Mutating a minibinder against fungal glycogen synthase

The target was a fungal glycogen [starch] synthase, possibly a single domain of it.

Target sequence: MATQRNVHKPLLFEIAWEVANKVGGIYTVLKSKAPVTCHEYGDRYTMIGPLSYKTAPLEVETLEPDTPELRLTLESMKERGVKFLYGRWLIEGAPKVLLFDTGSVYHKLDEWKGDLWNVAGIPSPPNDHETNEAILFGYLVAWFLGEAWTVQY

Starting minibinder: GIMVRIRLDEVPADAELLPGLKPSRDGKSLYVAVVARRPDGTLRELGRLALSGDDAPEPVPLEDFPLFRARRR

The two are predicted to dock like this:
């Protein structure tokens, strides 16, 4: 008897600090490539970045999640206190974007820093906001990619 | 930061997706990986990126990359 297989349709995620948030040159790279990538992948293409409450209202049109897989994953994370903004970046191609509020999981920071130290001996300087945000964002991205996207429904 | 593309196809249904996090040697970048682990212990890296700084990701063997289950909690 054949083992049940999930046939994963091609999904493309692009992860970067500067999604819908102009901080440097990667913003321009993402913006210039988006129309071609949107043409190729359509709704299977999502960019992921950290949420800036200053810039996101200017650059993103908020939408409800538009597939069952995306909706189930994001609702699961929302039920656990994660805040995010989902929508389309207001550029040519209007790519889907998912922006995580790293501040919404600040209460996890000490646990996640402890994991990094206990598992890999990785020091975390106290009161370094950039390091703290990177830890929170990295865990959120891994959490999202590891949730319900492996289960077709 | 740098941009990475992760394409999810042909991941077996019985595989567990695990994040891996590793800071760079100077502590100023954080490398993130997403790994599929099958029940028999075999690993497949789906993607790896640096979240800050200009450093290229370190050549860390996949089996030695710190993996966590934070996504469920």

Every structure and every effect on binding here was a computed prediction, and none was measured.

Step 1. The predicted consequence of R72->Y was preserved binding. In its binder loop, the arginine had no lasting partner, whereas the tyrosine lay against the target's R80, K108 and W143. The binder's L30 meanwhile lost the target's A134. The new contacts brought no net gain, and the starting design remained the running best.

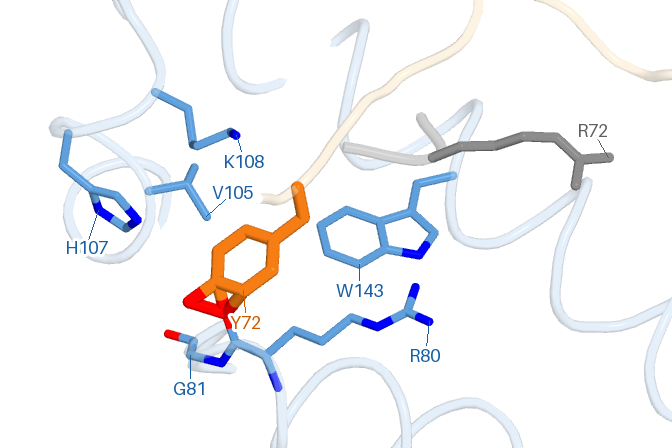
R72->Y near the target's R80, K108 and W143, with the old binder overlaid on the new pose, the old side chain gray, the new one orange and target residues blue. In every panel, a dashed line is a polar contact in that particular model; the text follows the consensus of the predictions, so the two can differ.

Step 2. The M3->I variant's modelled grip was no tighter or looser than before. This loop methionine touched the target's E14 and L30, and isoleucine added I26 and V29 on the target's helix. Elsewhere, contact with the target's A134 and a backbone hydrogen bond to its W17 disappeared, perhaps offsetting the extra hydrophobic packing. Methionine stayed.

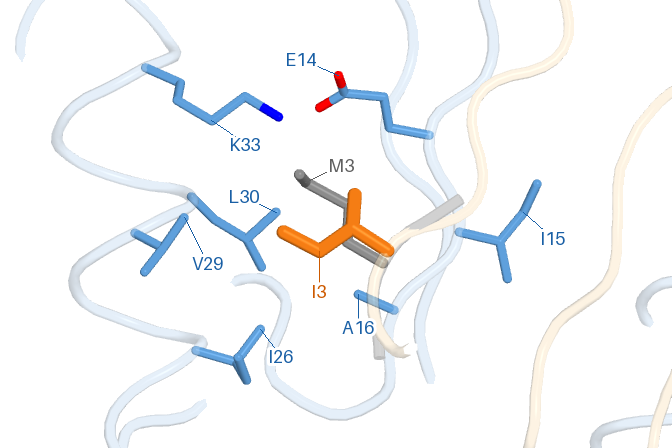
M3->I beside the target's E14, I26, V29 and L30.

Step 3. I2->Y came out level with the running best in predicted binding. The loop isoleucine only grazed the target's I15 and A16, and tyrosine did little more, also brushing I26. The binder's V11 gained the target's W149, while its P23 lost the target's I122. The ring apparently found nowhere to bury itself, and it was not kept.

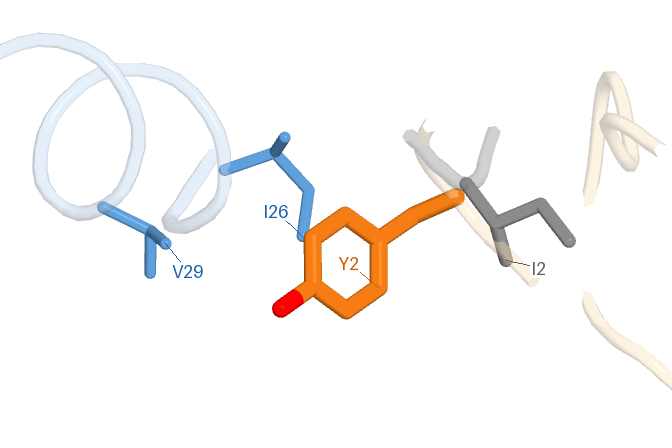
I2->Y near the target's I26 and V29.

Step 4. Next came V32->S, and predicted binding worsened. From the binder's third strand, valine had rested on the target's G138. A helical glycine leaves room that a neighbouring hydrophobic side chain can fill, and small, polar serine probably filled it poorly. The variant could not be placed reliably, so its contacts were unknown. Valine stayed.

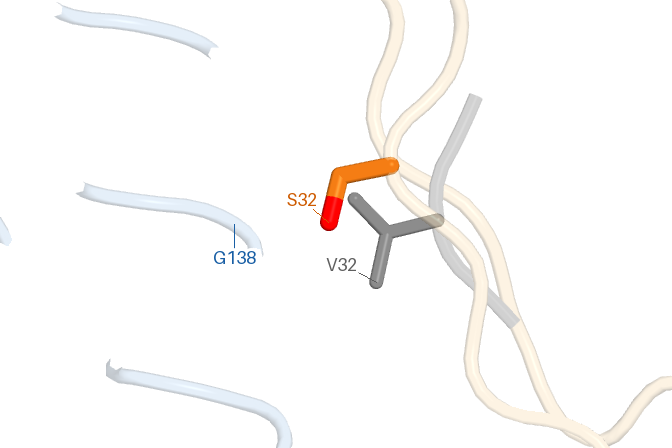
V32->S with the target's G138.

Step 5. With R71->Y, recognition of the target was predicted to continue unaltered. The loop arginine leaned on the target's W143. Tyrosine kept that contact and also met the target's R80, forming a hydrogen bond with it. Such a bond may earn little where water competes for both partners, and the running best stood.

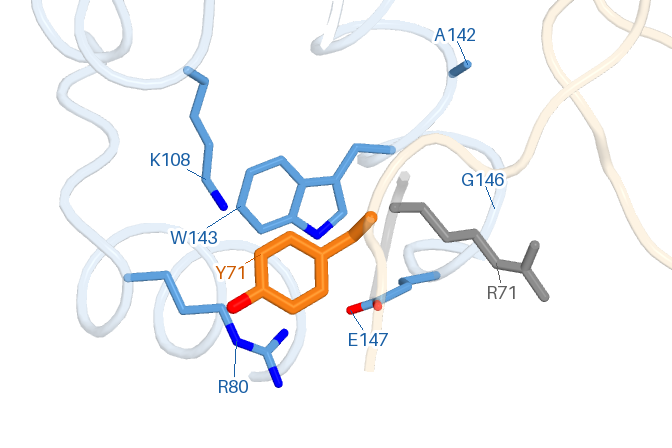
R71->Y near the target's R80, W143 and E147.

Step 6. The computed consequence of L51->M was essentially unchanged binding. Leucine, in a loop, touched the target's W17 and made a backbone hydrogen bond to it. Methionine lost the bond but extended the packing to the target's A134 and F137. Contacts also appeared elsewhere, including a salt bridge from binder R72 to target E147, yet they brought no advantage. Leucine stayed.

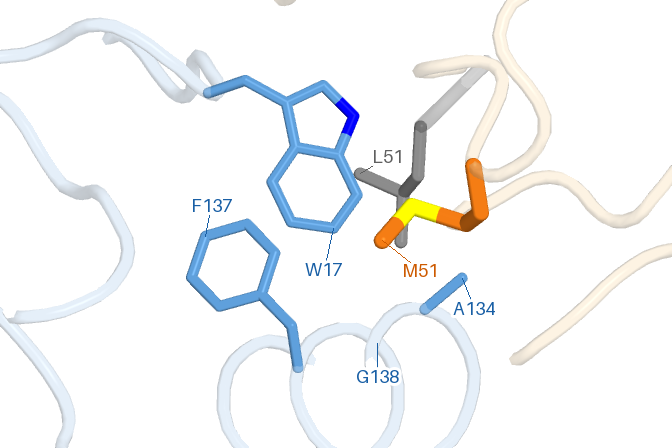
L51->M beside the target's W17, A134 and F137.

Step 7. The M3->H variant's predicted hold was about as tight as before. Histidine kept methionine's contacts with the target's E14 and L30, added I26 and hydrogen bonded to E14. The binder's I2 and A70 reached the target's W17 and A142, respectively, while binder L30 lost target A134. Giving the glutamate a polar partner was evidently insufficient, and the mutation was dropped.

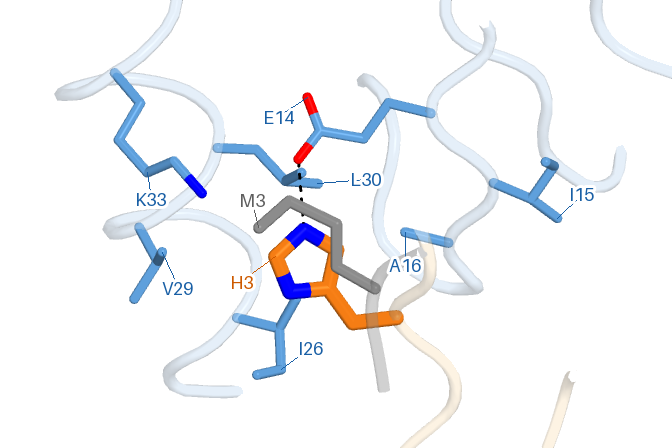
M3->H beside the target's E14, I26 and L30.

Step 8. For A70->S, modelled binding worsened. The loop alanine had only skimmed the target's W112, Y139 and W143, and the serine variant gave no trustworthy bound structure. A hydroxyl might have been costly near those aromatic rings, but such faint contacts did not explain the loss. Alanine stayed.

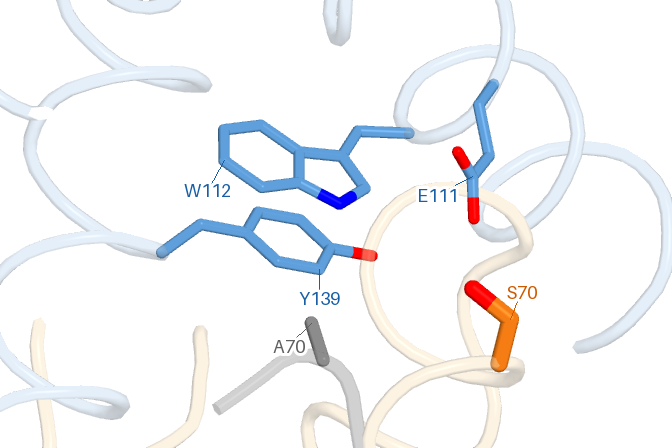
A70->S, overlaid on the earlier design's pose, near the target's E111, W112 and Y139.

Step 9. After I2->L, recognition was expected to remain much the same. Like isoleucine, leucine merely brushed the target's I15 and A16, now with a light touch on W17. Reshaping a hydrophobic side chain that was so little engaged seemed immaterial, and the starting design was still the running best.

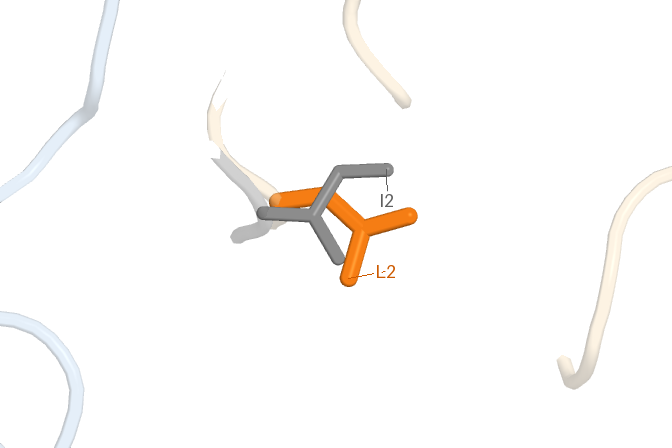
I2->L, with no target residue close enough to be drawn.

Step 10. With M3->S, recognition of the target was predicted to improve. Serine gave up methionine's contact with the target's L30 and hydrogen bonded to its E14. The binder's I2 now settled against the target's I26 and V29, and binder V11 met target W149. Histidine had also bonded to E14 without benefit, so serine's small size probably mattered, perhaps by making room for its neighbour. This variant became the running best.

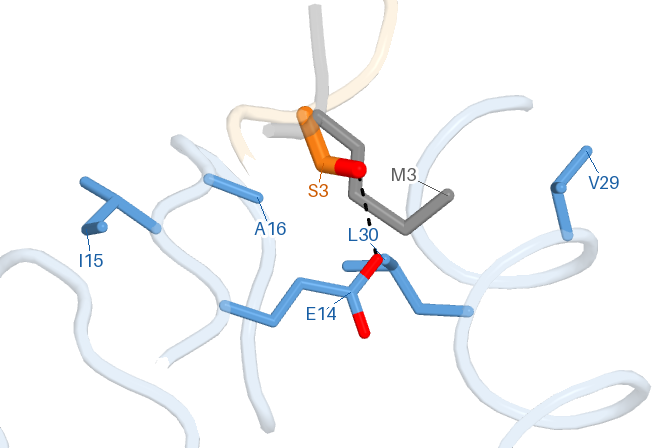
M3->S beside the target's E14, V29 and L30.

Step 11. The expected consequence of P19->V was preserved binding. Proline, in the binder's second strand, lay against the target's Y139 and A142. Valine held only A142, and the binder's F68 also lost Y139. A nonpolar residue of similar size seemed an adequate substitute here, but it was not carried forward.

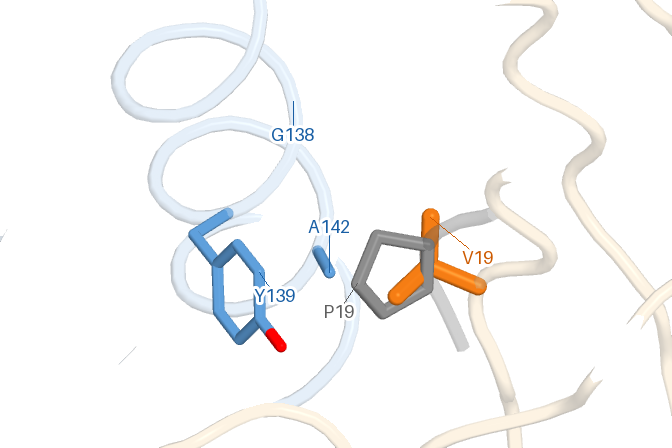
P19->V beside the target's G138, Y139 and A142.

Step 12. The L49->F variant's predicted grip was far tighter than before. From the fourth strand, leucine had reached only the target's I15. Phenylalanine spanned I15 and A16 on the target's strand and F137 on its helix, plausibly filling a hydrophobic gap between them. The binder's L8, A13 and L17 gained the target's A148, W149 and A142, respectively, while binder P19 and A70 left A142. This variant, still carrying S3, became the running best.

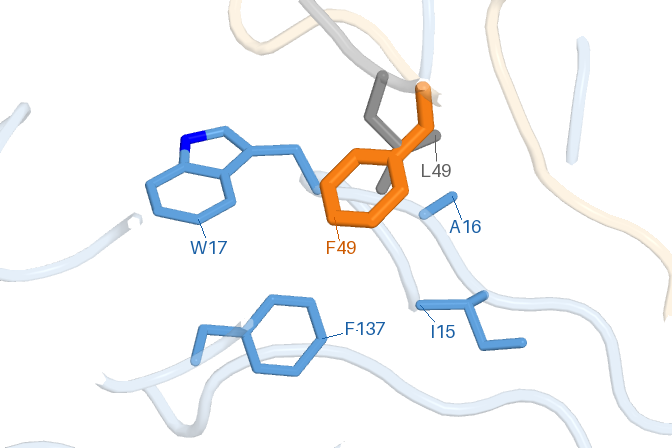
L49->F among the target's I15, A16, W17 and F137.

Step 13. L17->V came out far behind the running best in computed binding. Leucine, on the second strand, had covered the target's A142 and L145. Valine touched the target's W149 instead, the binder shifted, and its V4, R5 and L8 lost packing against the target's I15, T37 and A148. The shorter side chain probably could not reach leucine's patch of helix. Leucine stayed.

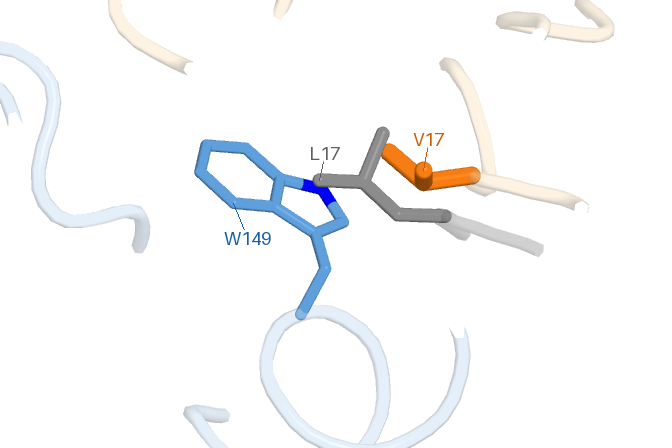
L17->V near the target's W149, with the old binder overlaid on the new pose.

Step 14. Then came P66->V, and predicted binding worsened sharply. The loop proline had scarcely met the target's I122, whereas valine pressed against L116, A120 and I122. The binder moved, gaining a salt bridge from its R71 to the target's E147 but pulling its A13 and L17 off the target's W149 and A142. Proline's rigidity may have mattered more than the added contacts, and it was retained.

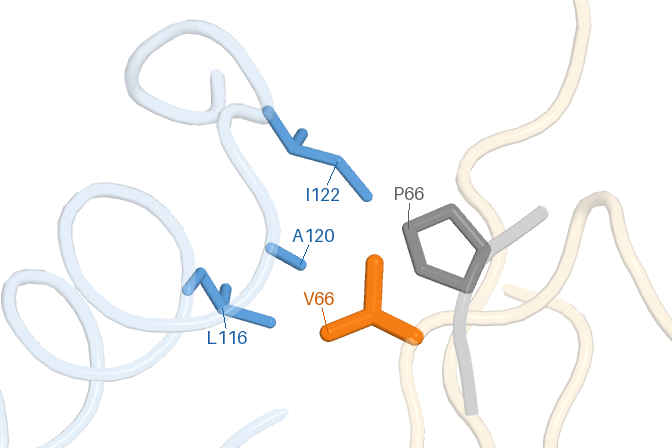
P66->V near the target's L116, A120 and I122, with the old binder overlaid on the new pose.

Step 15. With D9->M, recognition was predicted to deteriorate greatly. Both loop residues touched the target's P10, so the local contacts offered no explanation. The binder changed position, and although its R7 gained a hydrogen bond to the target's Y41, its A13 and L17 again lost the target's W149 and A142. Aspartate, which may have helped shape the loop, stayed.

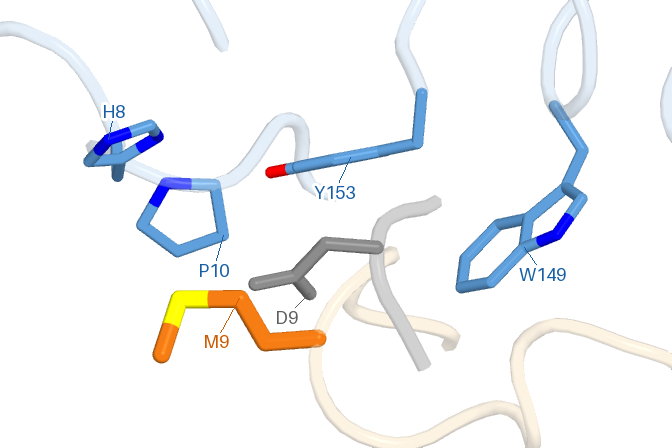
D9->M near the target's H8, P10, W149 and Y153.

Step 16. The modelled consequence of A70->V was maintained binding. In the running best, this loop alanine had no persistent target contact, and valine found none either. The only addition was binder R5 against target L12. The position tolerated a somewhat larger nonpolar residue, although serine had hurt in the starting design. The running best stood.

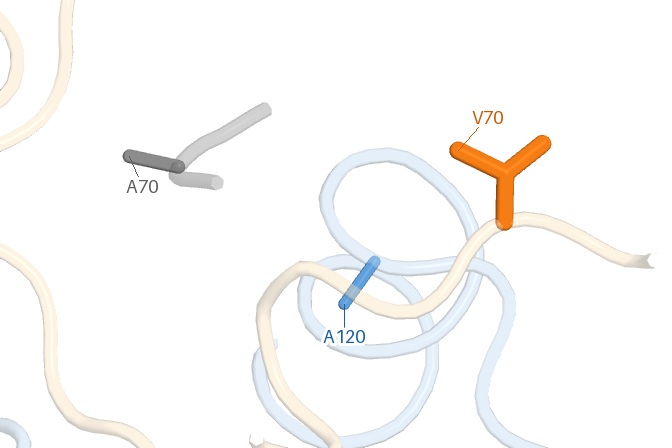
A70->V near the target's A120, with the old binder overlaid on the new pose.

Step 17. The F49->Y variant's computed grip was neither tighter nor looser. Tyrosine kept the target's I15 and F137 but lost A16. Its six-membered ring still linked the target's strand and helix, which suggested that this bridge was the useful feature and the hydroxyl merely tolerated. Phenylalanine stayed.

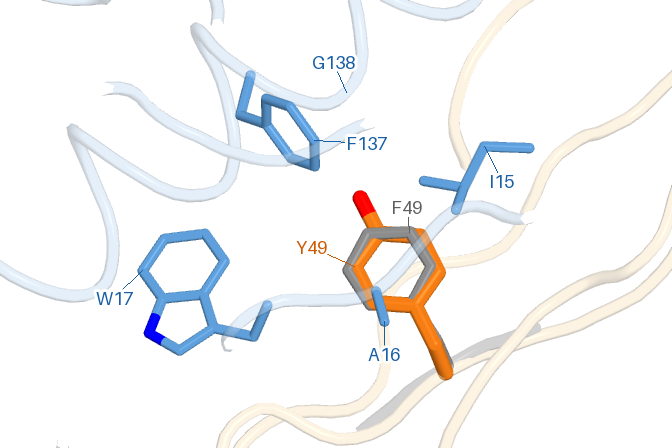
F49->Y among the target's I15, A16, W17 and F137.

Step 18. F49->W finished far behind the running best in predicted binding. Tryptophan kept the target's I15 but lost A16 and F137, while the binder's V4 and A13 lost their packing against the target's I15 and W149. Aromatic character alone was therefore insufficient, and the double ring was probably too bulky for the space. It was discarded.

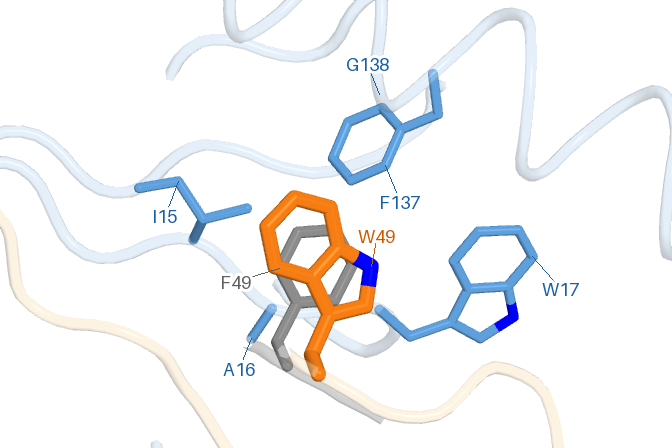
F49->W among the target's I15, A16, W17 and F137.

Step 19. For P19->I, modelled binding worsened greatly. Proline by now sat against the target's G138 and Y139, whereas isoleucine met A142. The binder was displaced, and its A13, L17 and L30 lost the target's W149, A142 and T131. Isoleucine may have crowded L17 away. Valine had been tolerated, but before F49 arrived, so either size or the changed surroundings could have made the difference. Proline stayed.

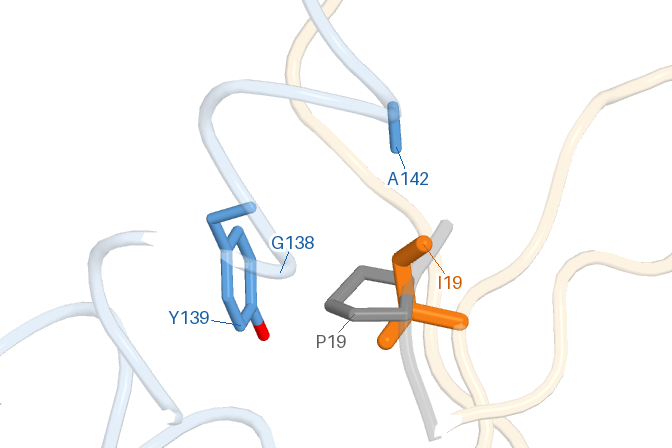
P19->I beside the target's G138, Y139 and A142.

The overall best design was M3->S/L49->F. It was predicted to bind far better than the starting design, with a confidently modelled interface.

Final sequence: GISVRIRLDEVPADAELLPGLKPSRDGKSLYVAVVARRPDGTLRELGRFALSGDDAPEPVPLEDFPLFRARRR

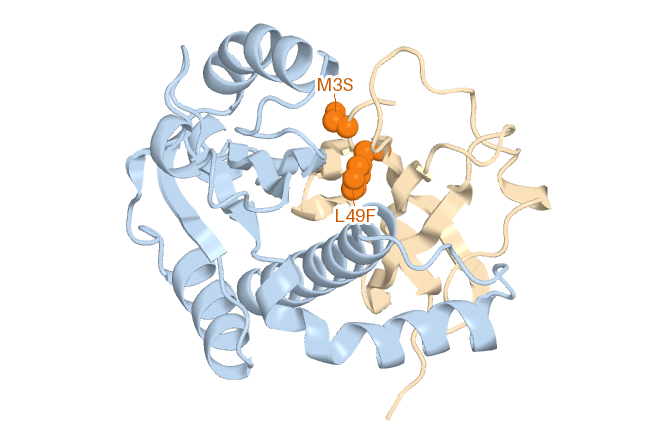
The final complex, with the target pale blue, the binder pale orange and the side chains of M3->S/L49->F as orange spheres.

What did this target want from a binder? The predictions favored a strand paired with the target's own, with binder V4, I6 and L8 making backbone hydrogen bonds to target I15, F13 and L11. Beside that pairing, the target's E14 took a salt bridge from binder R5 and a hydrogen bond from position 3, where small, polar serine did best. The largest gain came at binder position 49, which favored a phenylalanine or tyrosine ring bridging the target's I15 and F137.

The predictions also favored nonpolar cover along the target's helix from G138 to W149, supplied by binder L8, V11, A13, L17 and P19. Most of the large setbacks separated binder A13 from target W149, although no mutation tested that contact directly. The binder choices to avoid were tryptophan at 49, valine at 17 or 66, isoleucine at 19, methionine at 9, and serine at 32 or 70. Extra contacts from its loop positions 51, 71 and 72 brought no predicted benefit.